The target is an ArsR family transcriptional regulator from Actinomycetes, with this sequence: MAPVADLHTVLQALADPVRLEMVRRLAAGGDGPVRCSALYDGVSKSTASHHFKTLREAGITRRSYVDGVVHHTLRRDELEEALPGVVTSIVTALD

The starting design is an antibody Fv, numbered sequentially along its heavy (H:) and light (L:) chains, while target residues take no prefix: VH: QVHLQQSGAELLRPGTSVKMSCKASGYTFTDYDIGWTKQRPGHGLEWIGDIYTLTGMANYNEKFKGKATLTADKSSSTAYMQFSSLTSEDSAIYYCARDWRRGFRRLTMAYWGQGTSVTVSS VL: DIILTQDELSNPVTSGESVSISCRSSKSLLNLRGNYRLNWFLQRPGQSPQLLIYLASNRFSGVSDRFSGSGSGTDFTLEISRVKAEDVGVYYCQQNYGLQITFGGGTKLEIK

All structures and effects on binding described here come from computer prediction, not from measurement.

The first candidate combines H:F104T and H:L107I in CDR-H3 with L:L30V in CDR-L1. Predicted binding is weaker than for the starting design, which remains the working design. The ring of H:Phe104 lies against the target's Leu20 and Glu21, whereas the smaller threonine finds no lasting partner. The other two positions make no steady contact before or after. Elsewhere, H:Met57 reaches Tyr40, but L:Arg33 loses its hydrogen bond to the Ala93 backbone. The lost contacts may explain the decline, though no single substitution can be blamed.

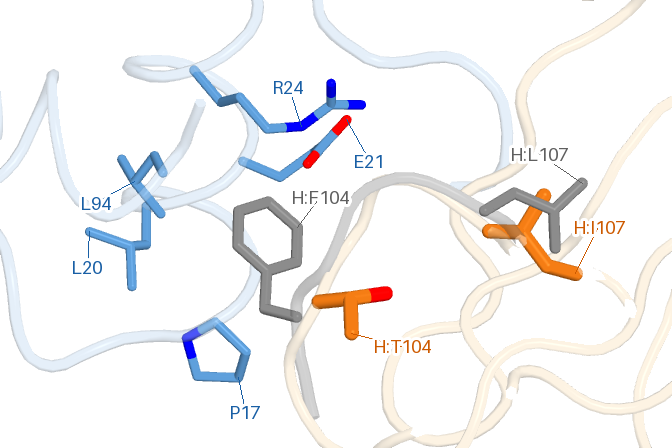
H:F104T and H:L107I near Leu20, Glu21 and Arg24, with old side chains in gray, new ones in orange and target residues in blue. Only one of the repeated predictions is pictured each time, with dashes for its possible hydrogen bonds; the text goes by what most predictions agree on, which may be fewer bonds.

Next, H:M57L is made alone in CDR-H2. It weakens predicted binding and is not kept. H:Met57 touches both Val18 and Glu21 on a target helix, while leucine touches only Glu21. Both side chains are hydrophobic, but leucine is shorter and branched, and in this setting it seems to fit the surface less well.

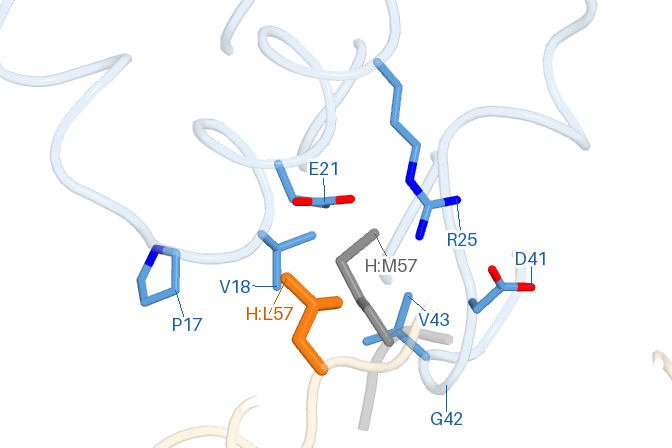
H:M57L among target residues including Val18, Glu21 and Val43.

H:A58S in CDR-H2 comes with L:N31T and L:L32V in CDR-L1, and predicted binding is weaker. H:Ser58 preserves the hydrogen bonds to Arg25 and Asp41, as these use the binder's backbone. L:Thr31 still touches Asp95 but lacks asparagine's bond to its backbone, and L:Val32 only grazes Thr92 and Asp95, where leucine sits snugly. The bond from L:Arg33 to Ala93 also goes. A looser hold on the end of the target chain probably outweighs a new contact between H:Tyr52 and Pro17. The working design is unchanged.

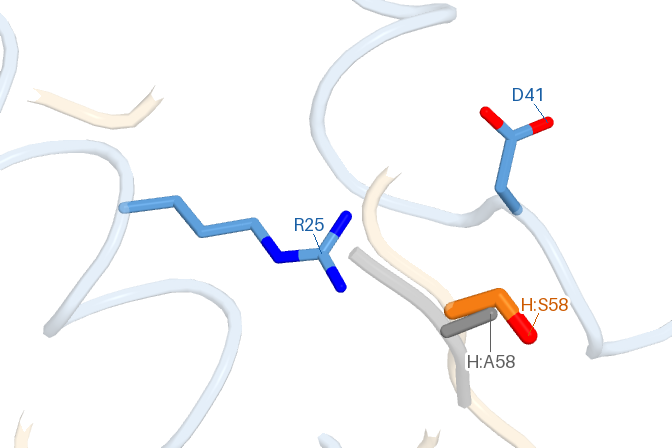
H:A58S beside Arg25 and Asp41.

The following candidate carries H:M57L, H:A58V and H:F104G. Predicted binding is stronger, and this becomes the working design. H:Leu57 now nestles among Val18, Glu21, Tyr40 and Val43, bridging a helix and a loop. H:Val58 keeps the backbone hydrogen bonds and adds packing against Asp41, while H:Gly104 gives up the contacts of phenylalanine. H:Tyr52 also meets Pro17, and H:Arg105 comes near the similarly charged Arg24.

Notice that H:M57L is unfavorable alone yet part of an improvement here. Its companions may let CDR-H2 settle differently, but their separate contributions cannot be told apart.

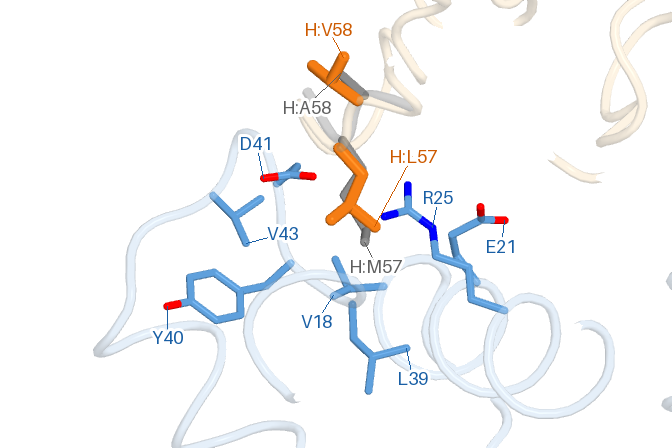
H:M57L and H:A58V with Val18, Glu21, Arg25, Tyr40, Asp41 and Val43.

H:D99E and H:L107I in CDR-H3 are joined by L:G98Y in CDR-L3. Together they strengthen predicted binding, and all three are carried forward. L:Tyr98 rests against Gly29, where the binder's glycine has no steady contact. A glycine in a target loop leaves its backbone accessible, which can suit a flat ring. Neither heavy-chain position contacts the target steadily, yet H:Arg102 takes over from H:Arg105 both the salt bridge to Glu21 and the place near Arg24, and H:Tyr52 leaves Pro17. The gain could come from the new ring, the rearranged CDR-H3, or both.

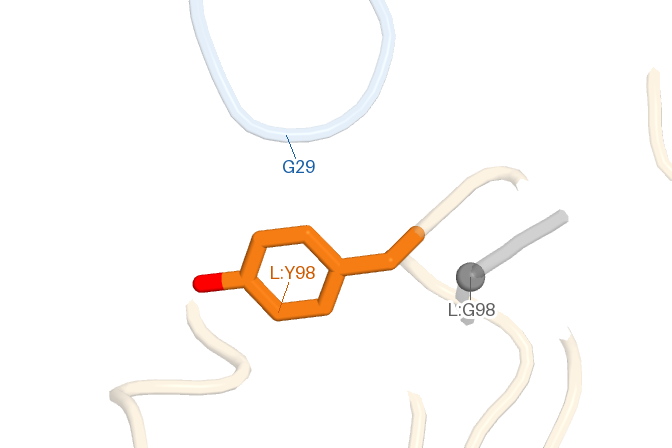
L:G98Y next to Gly29.

With H:G56T, H:R102Y and L:Y97H, predicted binding is much weaker, so the working design stands. H:Gly56 only skims the loop from Asp41 to Val43, and threonine adds a hydrogen bond to the Gly42 backbone. However, neutral H:Tyr102 cannot replace arginine's salt bridge to Glu21, and L:His97 trades tyrosine's packing on Gly29 for a faint touch on Asp95. Either loss could matter, as could the removal of glycine itself.

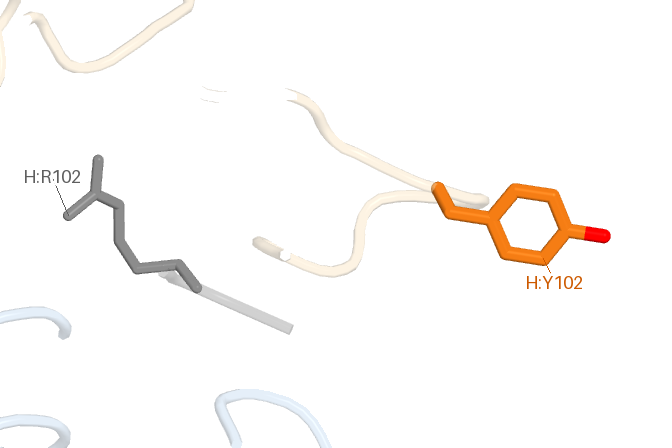
H:R102Y, with the old binder overlaid on the new pose and no target residue near enough to draw.

Now consider H:G56Q, H:V58N and L:Y97L. Predicted binding weakens sharply, and the set is dropped. H:Gln56 stays at the margin of Asp41 and Gly42, and H:Asn58 retains valine's backbone bonds and packing. L:Leu97 lacks the aromatic contact with Gly29, while the framework residue H:Tyr60 comes away from Asp41. Like the previous candidate, this one replaces both H:Gly56 and L:Tyr97, so suspicion falls on each.

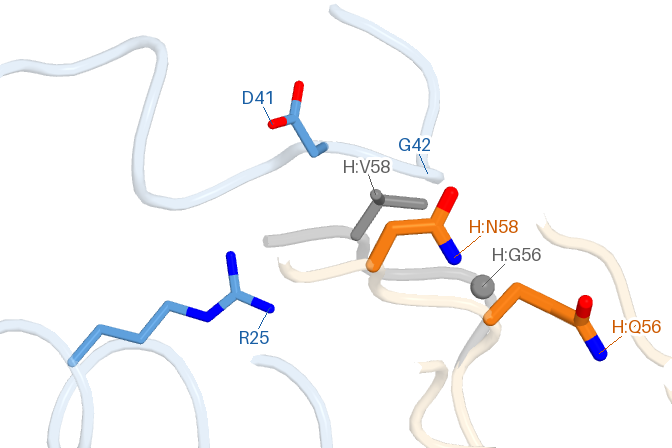
H:V58N and H:G56Q near Arg25, Asp41 and Gly42.

H:G56L is then tested by itself. Predicted binding is far weaker, and glycine stays. The variant cannot be placed on the target with confidence, so there are no new contacts to interpret. Glycine hardly touches the target, which suggests that its value is structural: it may permit a turn in CDR-H2, or a close approach to the target loop, that a side chain hinders.

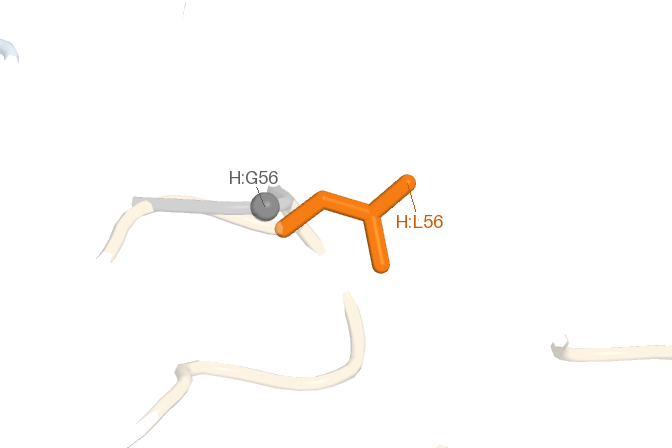
H:G56L, with the variant overlaid on the earlier design's pose and no target residue near enough to draw.

Another candidate groups H:G56L with H:G103F and L:L99Y. It too has much weaker predicted binding and is set aside. In the working design, L:Leu99 lies against Arg25 and Ala28, and H:Gly103 has no steady partner. The variant yields no reliable complex. Since H:G56L alone is enough to do that, we learn little about the two added rings.

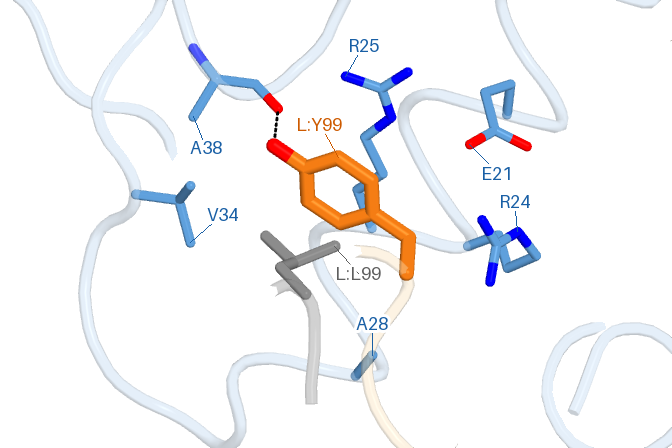
L:L99Y with target residues including Arg24, Arg25 and Ala28.

H:L57M, L:R33N and L:Y97H together give weaker predicted binding, and none is retained. Methionine keeps Val18 and Glu21 but loses leucine's contacts with Tyr40 and Val43. L:Asn33 bonds to the Thr92 backbone in place of arginine's packing on that residue, L:His97 leaves Gly29, and L:Asn31 loses its bond to the Asp95 backbone. The result is consistent with leucine suiting this version of CDR-H2, although the light-chain losses could also account for it.

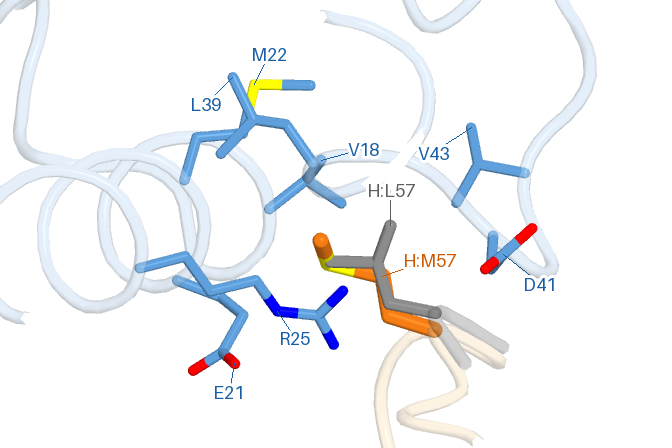
H:L57M among Val18, Glu21, Val43 and their neighbors.

The next substitutions are H:Y52F, L:N31L and L:L32I. Predicted binding is much weaker, leaving the working design as it is. There, H:Tyr52 leans on Glu21, L:Asn31 bonds to the Asp95 backbone, and L:Leu32 covers Val91, Thr92 and Asp95. The variant has no trustworthy pose, so we can reason only from chemistry. It removes a hydroxyl, removes a hydrogen-bonding amide and moves a branch point toward the backbone, any of which might disturb the fit.

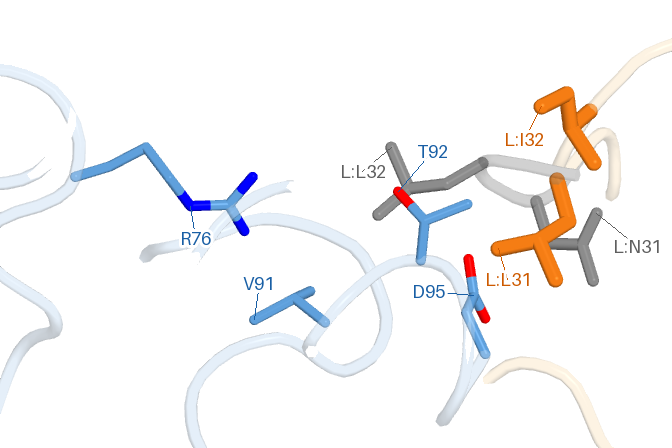
L:L32I and L:N31L overlaid on the earlier design's pose, near Arg76, Val91, Thr92 and Asp95.

The single substitution H:L57V makes predicted binding far weaker and is not adopted. Leucine spans Val18, Glu21, Tyr40 and Val43, but with valine the binder's placement becomes uncertain. Valine is a carbon shorter and branches next to the backbone, so it probably cannot fill the same space. Hydrophobic character alone appears insufficient here.

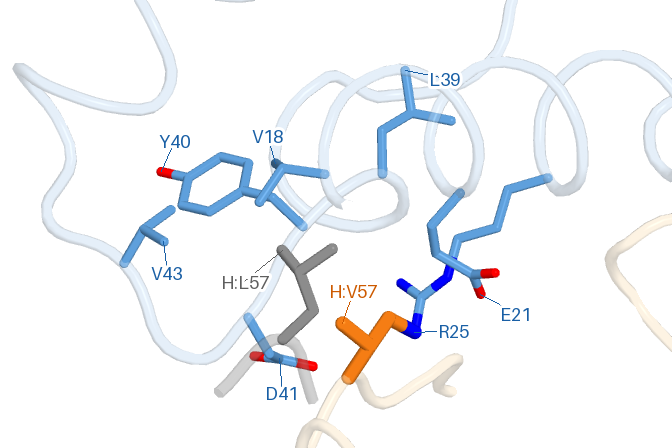
H:L57V with Val18, Glu21, Tyr40, Val43 and nearby target residues.

In CDR-H1, H:Y32H is made on its own. Predicted binding is stronger, and histidine enters the working design. Neither residue has a steady contact with the target, so direct interactions do not explain the gain. Elsewhere, H:Val58 gains packing against Gly42, and L:Tyr97 forms a backbone-to-backbone hydrogen bond with Gly29. H:Arg101 takes up the Glu21 salt bridge as H:Arg102 withdraws from Glu21 and Arg24. The effect is presumably indirect, through the way the loops sit.

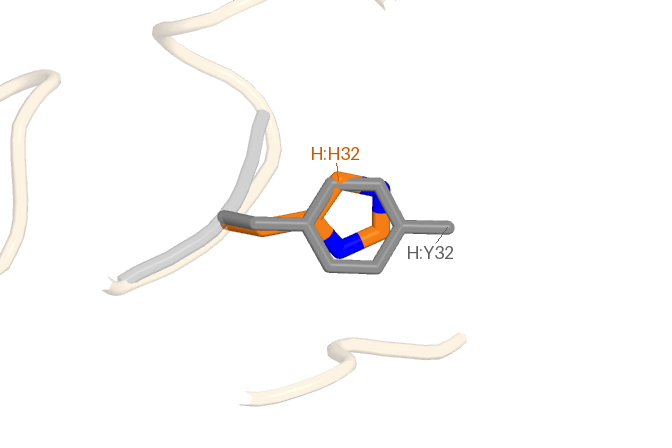
H:Y32H, with no target residue near enough to draw.

H:N59R is combined with L:L32Y and L:R33H, and predicted binding falls steeply. Asparagine at H:59 only brushes Arg25, whereas arginine packs against it and brings positive charge close to Arg24. L:Tyr32 turns to Arg76, giving up leucine's contacts with Val91 and Thr92 and the backbone bond to Asp95. L:His33 touches Thr88 and bonds to Thr92, but lacks arginine's contacts with Ala93 and Asp95. L:Leu99 also loses Ala28. Charge repulsion and a displaced CDR-L1 are plausible costs despite the new contacts, and the candidate is discarded.

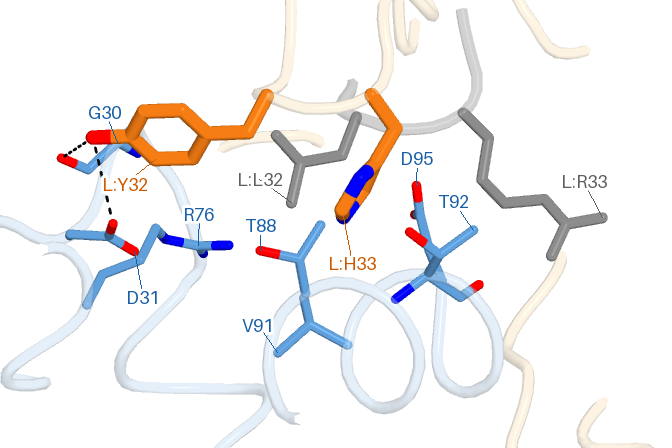
L:L32Y and L:R33H near Arg76, Thr88, Val91, Thr92 and Asp95.

For H:G56D, H:L57F and L:Y98G, predicted binding is much weaker, and the working design holds. H:Phe57 keeps all of leucine's partners and adds Met22 and Arg25, though touching more need not mean fitting better. H:Asp56 remains marginal to the interface but replaces the sensitive glycine with a negative charge near Asp41. L:Gly98 removes the ring from Gly29. Packing of H:Val58 on Gly42 and of L:Leu32 on Thr92 is lost as well. With so many possible causes, phenylalanine cannot be judged separately.

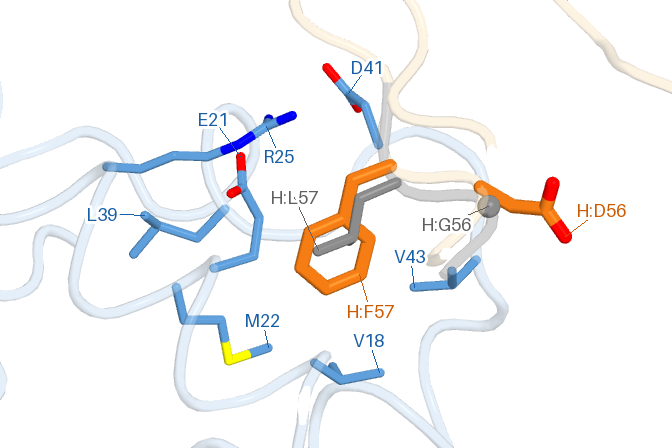
H:L57F and H:G56D with Val18, Glu21, Met22, Arg25, Asp41 and Val43.

A candidate bearing H:V58I, H:G104P and L:Y97L shows weaker predicted binding and is not carried forward. H:Ile58 reproduces valine's contacts, and H:Pro104 loses only a glancing touch on Leu94. L:Leu97 loses both the packing and the backbone hydrogen bond at Gly29. H:Arg106 moves away from the like charge of Arg24, but L:Arg33 loses its bond to Ala93. The missing tyrosine is a likely contributor, although proline may also constrain CDR-H3.

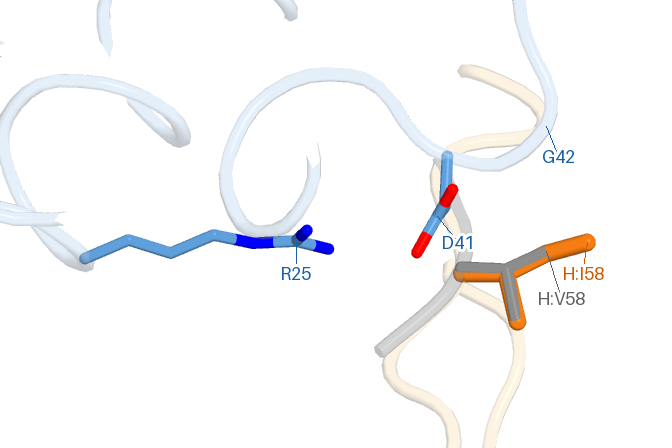
H:V58I beside Arg25, Asp41 and Gly42.

L:N31Y, L:L32F and L:R37K all fall in CDR-L1. Predicted binding is far weaker, and they are left out. In the working design, L:Asn31 and L:Leu32 hold Val91, Thr92 and Asp95 between them, while L:Arg37 scarcely reaches Asp95. No dependable pose emerges for the variant. Two adjacent aromatic rings may be too bulky for this part of the interface, but that is conjecture.

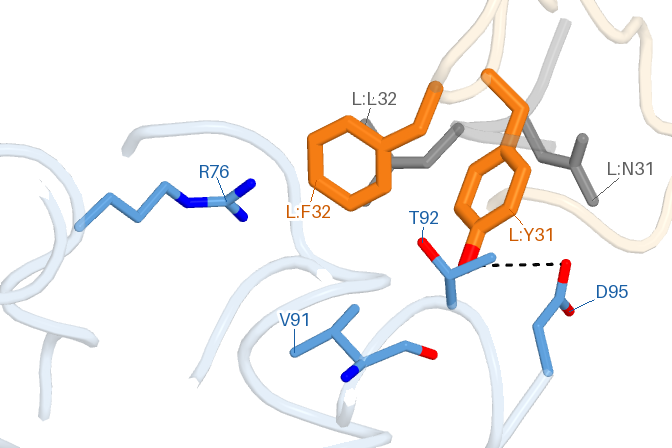
L:L32F and L:N31Y near Arg76, Val91, Thr92 and Asp95.

Taken alone, L:N31H weakens predicted binding, so asparagine is kept. Histidine still touches Asp95 and hydrogen-bonds to it, but no longer to its backbone. L:Arg37 gains a salt bridge to Asp95, while L:Leu32 comes off Val91 and Thr92 and H:Val58 comes off Gly42. The new polar contacts apparently do not repay the lost packing, which suggests that asparagine helps to position the neighboring leucine.

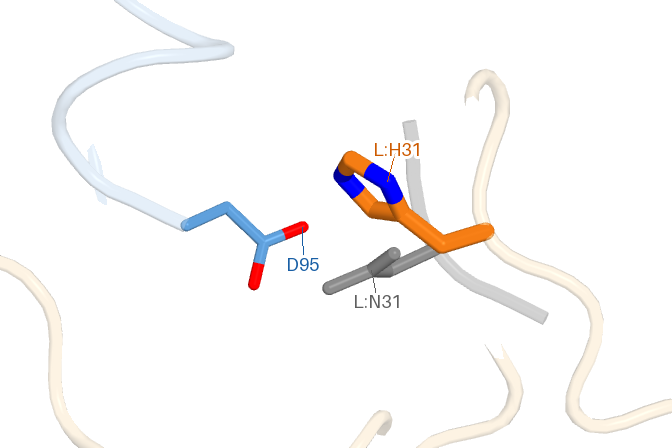
L:N31H beside Asp95.

The best design overall is the working design reached with H:Y32H. It also carries H:M57L, H:A58V, H:D99E, H:F104G, H:L107I and L:G98Y, its modelled interface is confident, and its predicted binding is much stronger than that of the starting design.

Its sequence is: VH: QVHLQQSGAELLRPGTSVKMSCKASGYTFTDHDIGWTKQRPGHGLEWIGDIYTLTGLVNYNEKFKGKATLTADKSSSTAYMQFSSLTSEDSAIYYCAREWRRGGRRITMAYWGQGTSVTVSS VL: DIILTQDELSNPVTSGESVSISCRSSKSLLNLRGNYRLNWFLQRPGQSPQLLIYLASNRFSGVSDRFSGSGSGTDFTLEISRVKAEDVGVYYCQQNYYLQITFGGGTKLEIK

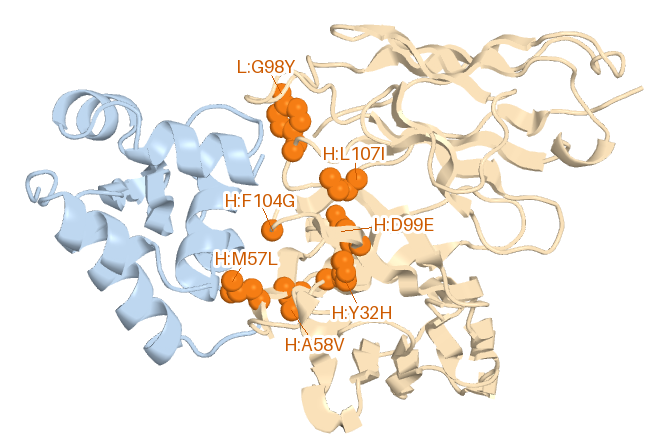
The whole final complex, with the target in pale blue, the binder in pale orange and side chains that differ from the start as orange spheres.

Against this target, the predictions favor a CDR-H2 that bridges the helix bearing Val18, Glu21 and Arg25 and the loop from Tyr40 to Val43. The preferred combination is glycine at H:56, leucine at H:57 and valine at H:58, whose backbone bonds to Arg25 and Asp41. Leucine's advantage depends on its surroundings. Around this core, H:Tyr52, H:Leu54 and H:Thr55 cover the helix, H:Tyr60 and H:Lys65 meet Asp41, and a CDR-H3 arginine pairs with Glu21. Histidine at H:32 seems to help from outside the interface.

On the light chain, the predictions favor a small amide at L:31 for the Asp95 backbone, leucine at L:32 against Val91 and Thr92, and arginine at L:33 reaching the Ala93 backbone. Tyrosines at L:97 and L:98 lie against Gly29, with L:Leu99 on Arg25 and Ala28.

The clearest things to avoid are leucine at H:56, valine at H:57 and histidine at L:31, each of which weakens predicted binding by itself. Combined substitutions also argue, less directly, against other side chains at H:56, aromatic rings at L:32, replacing L:Tyr97, and added positive charge at H:59 near Arg24.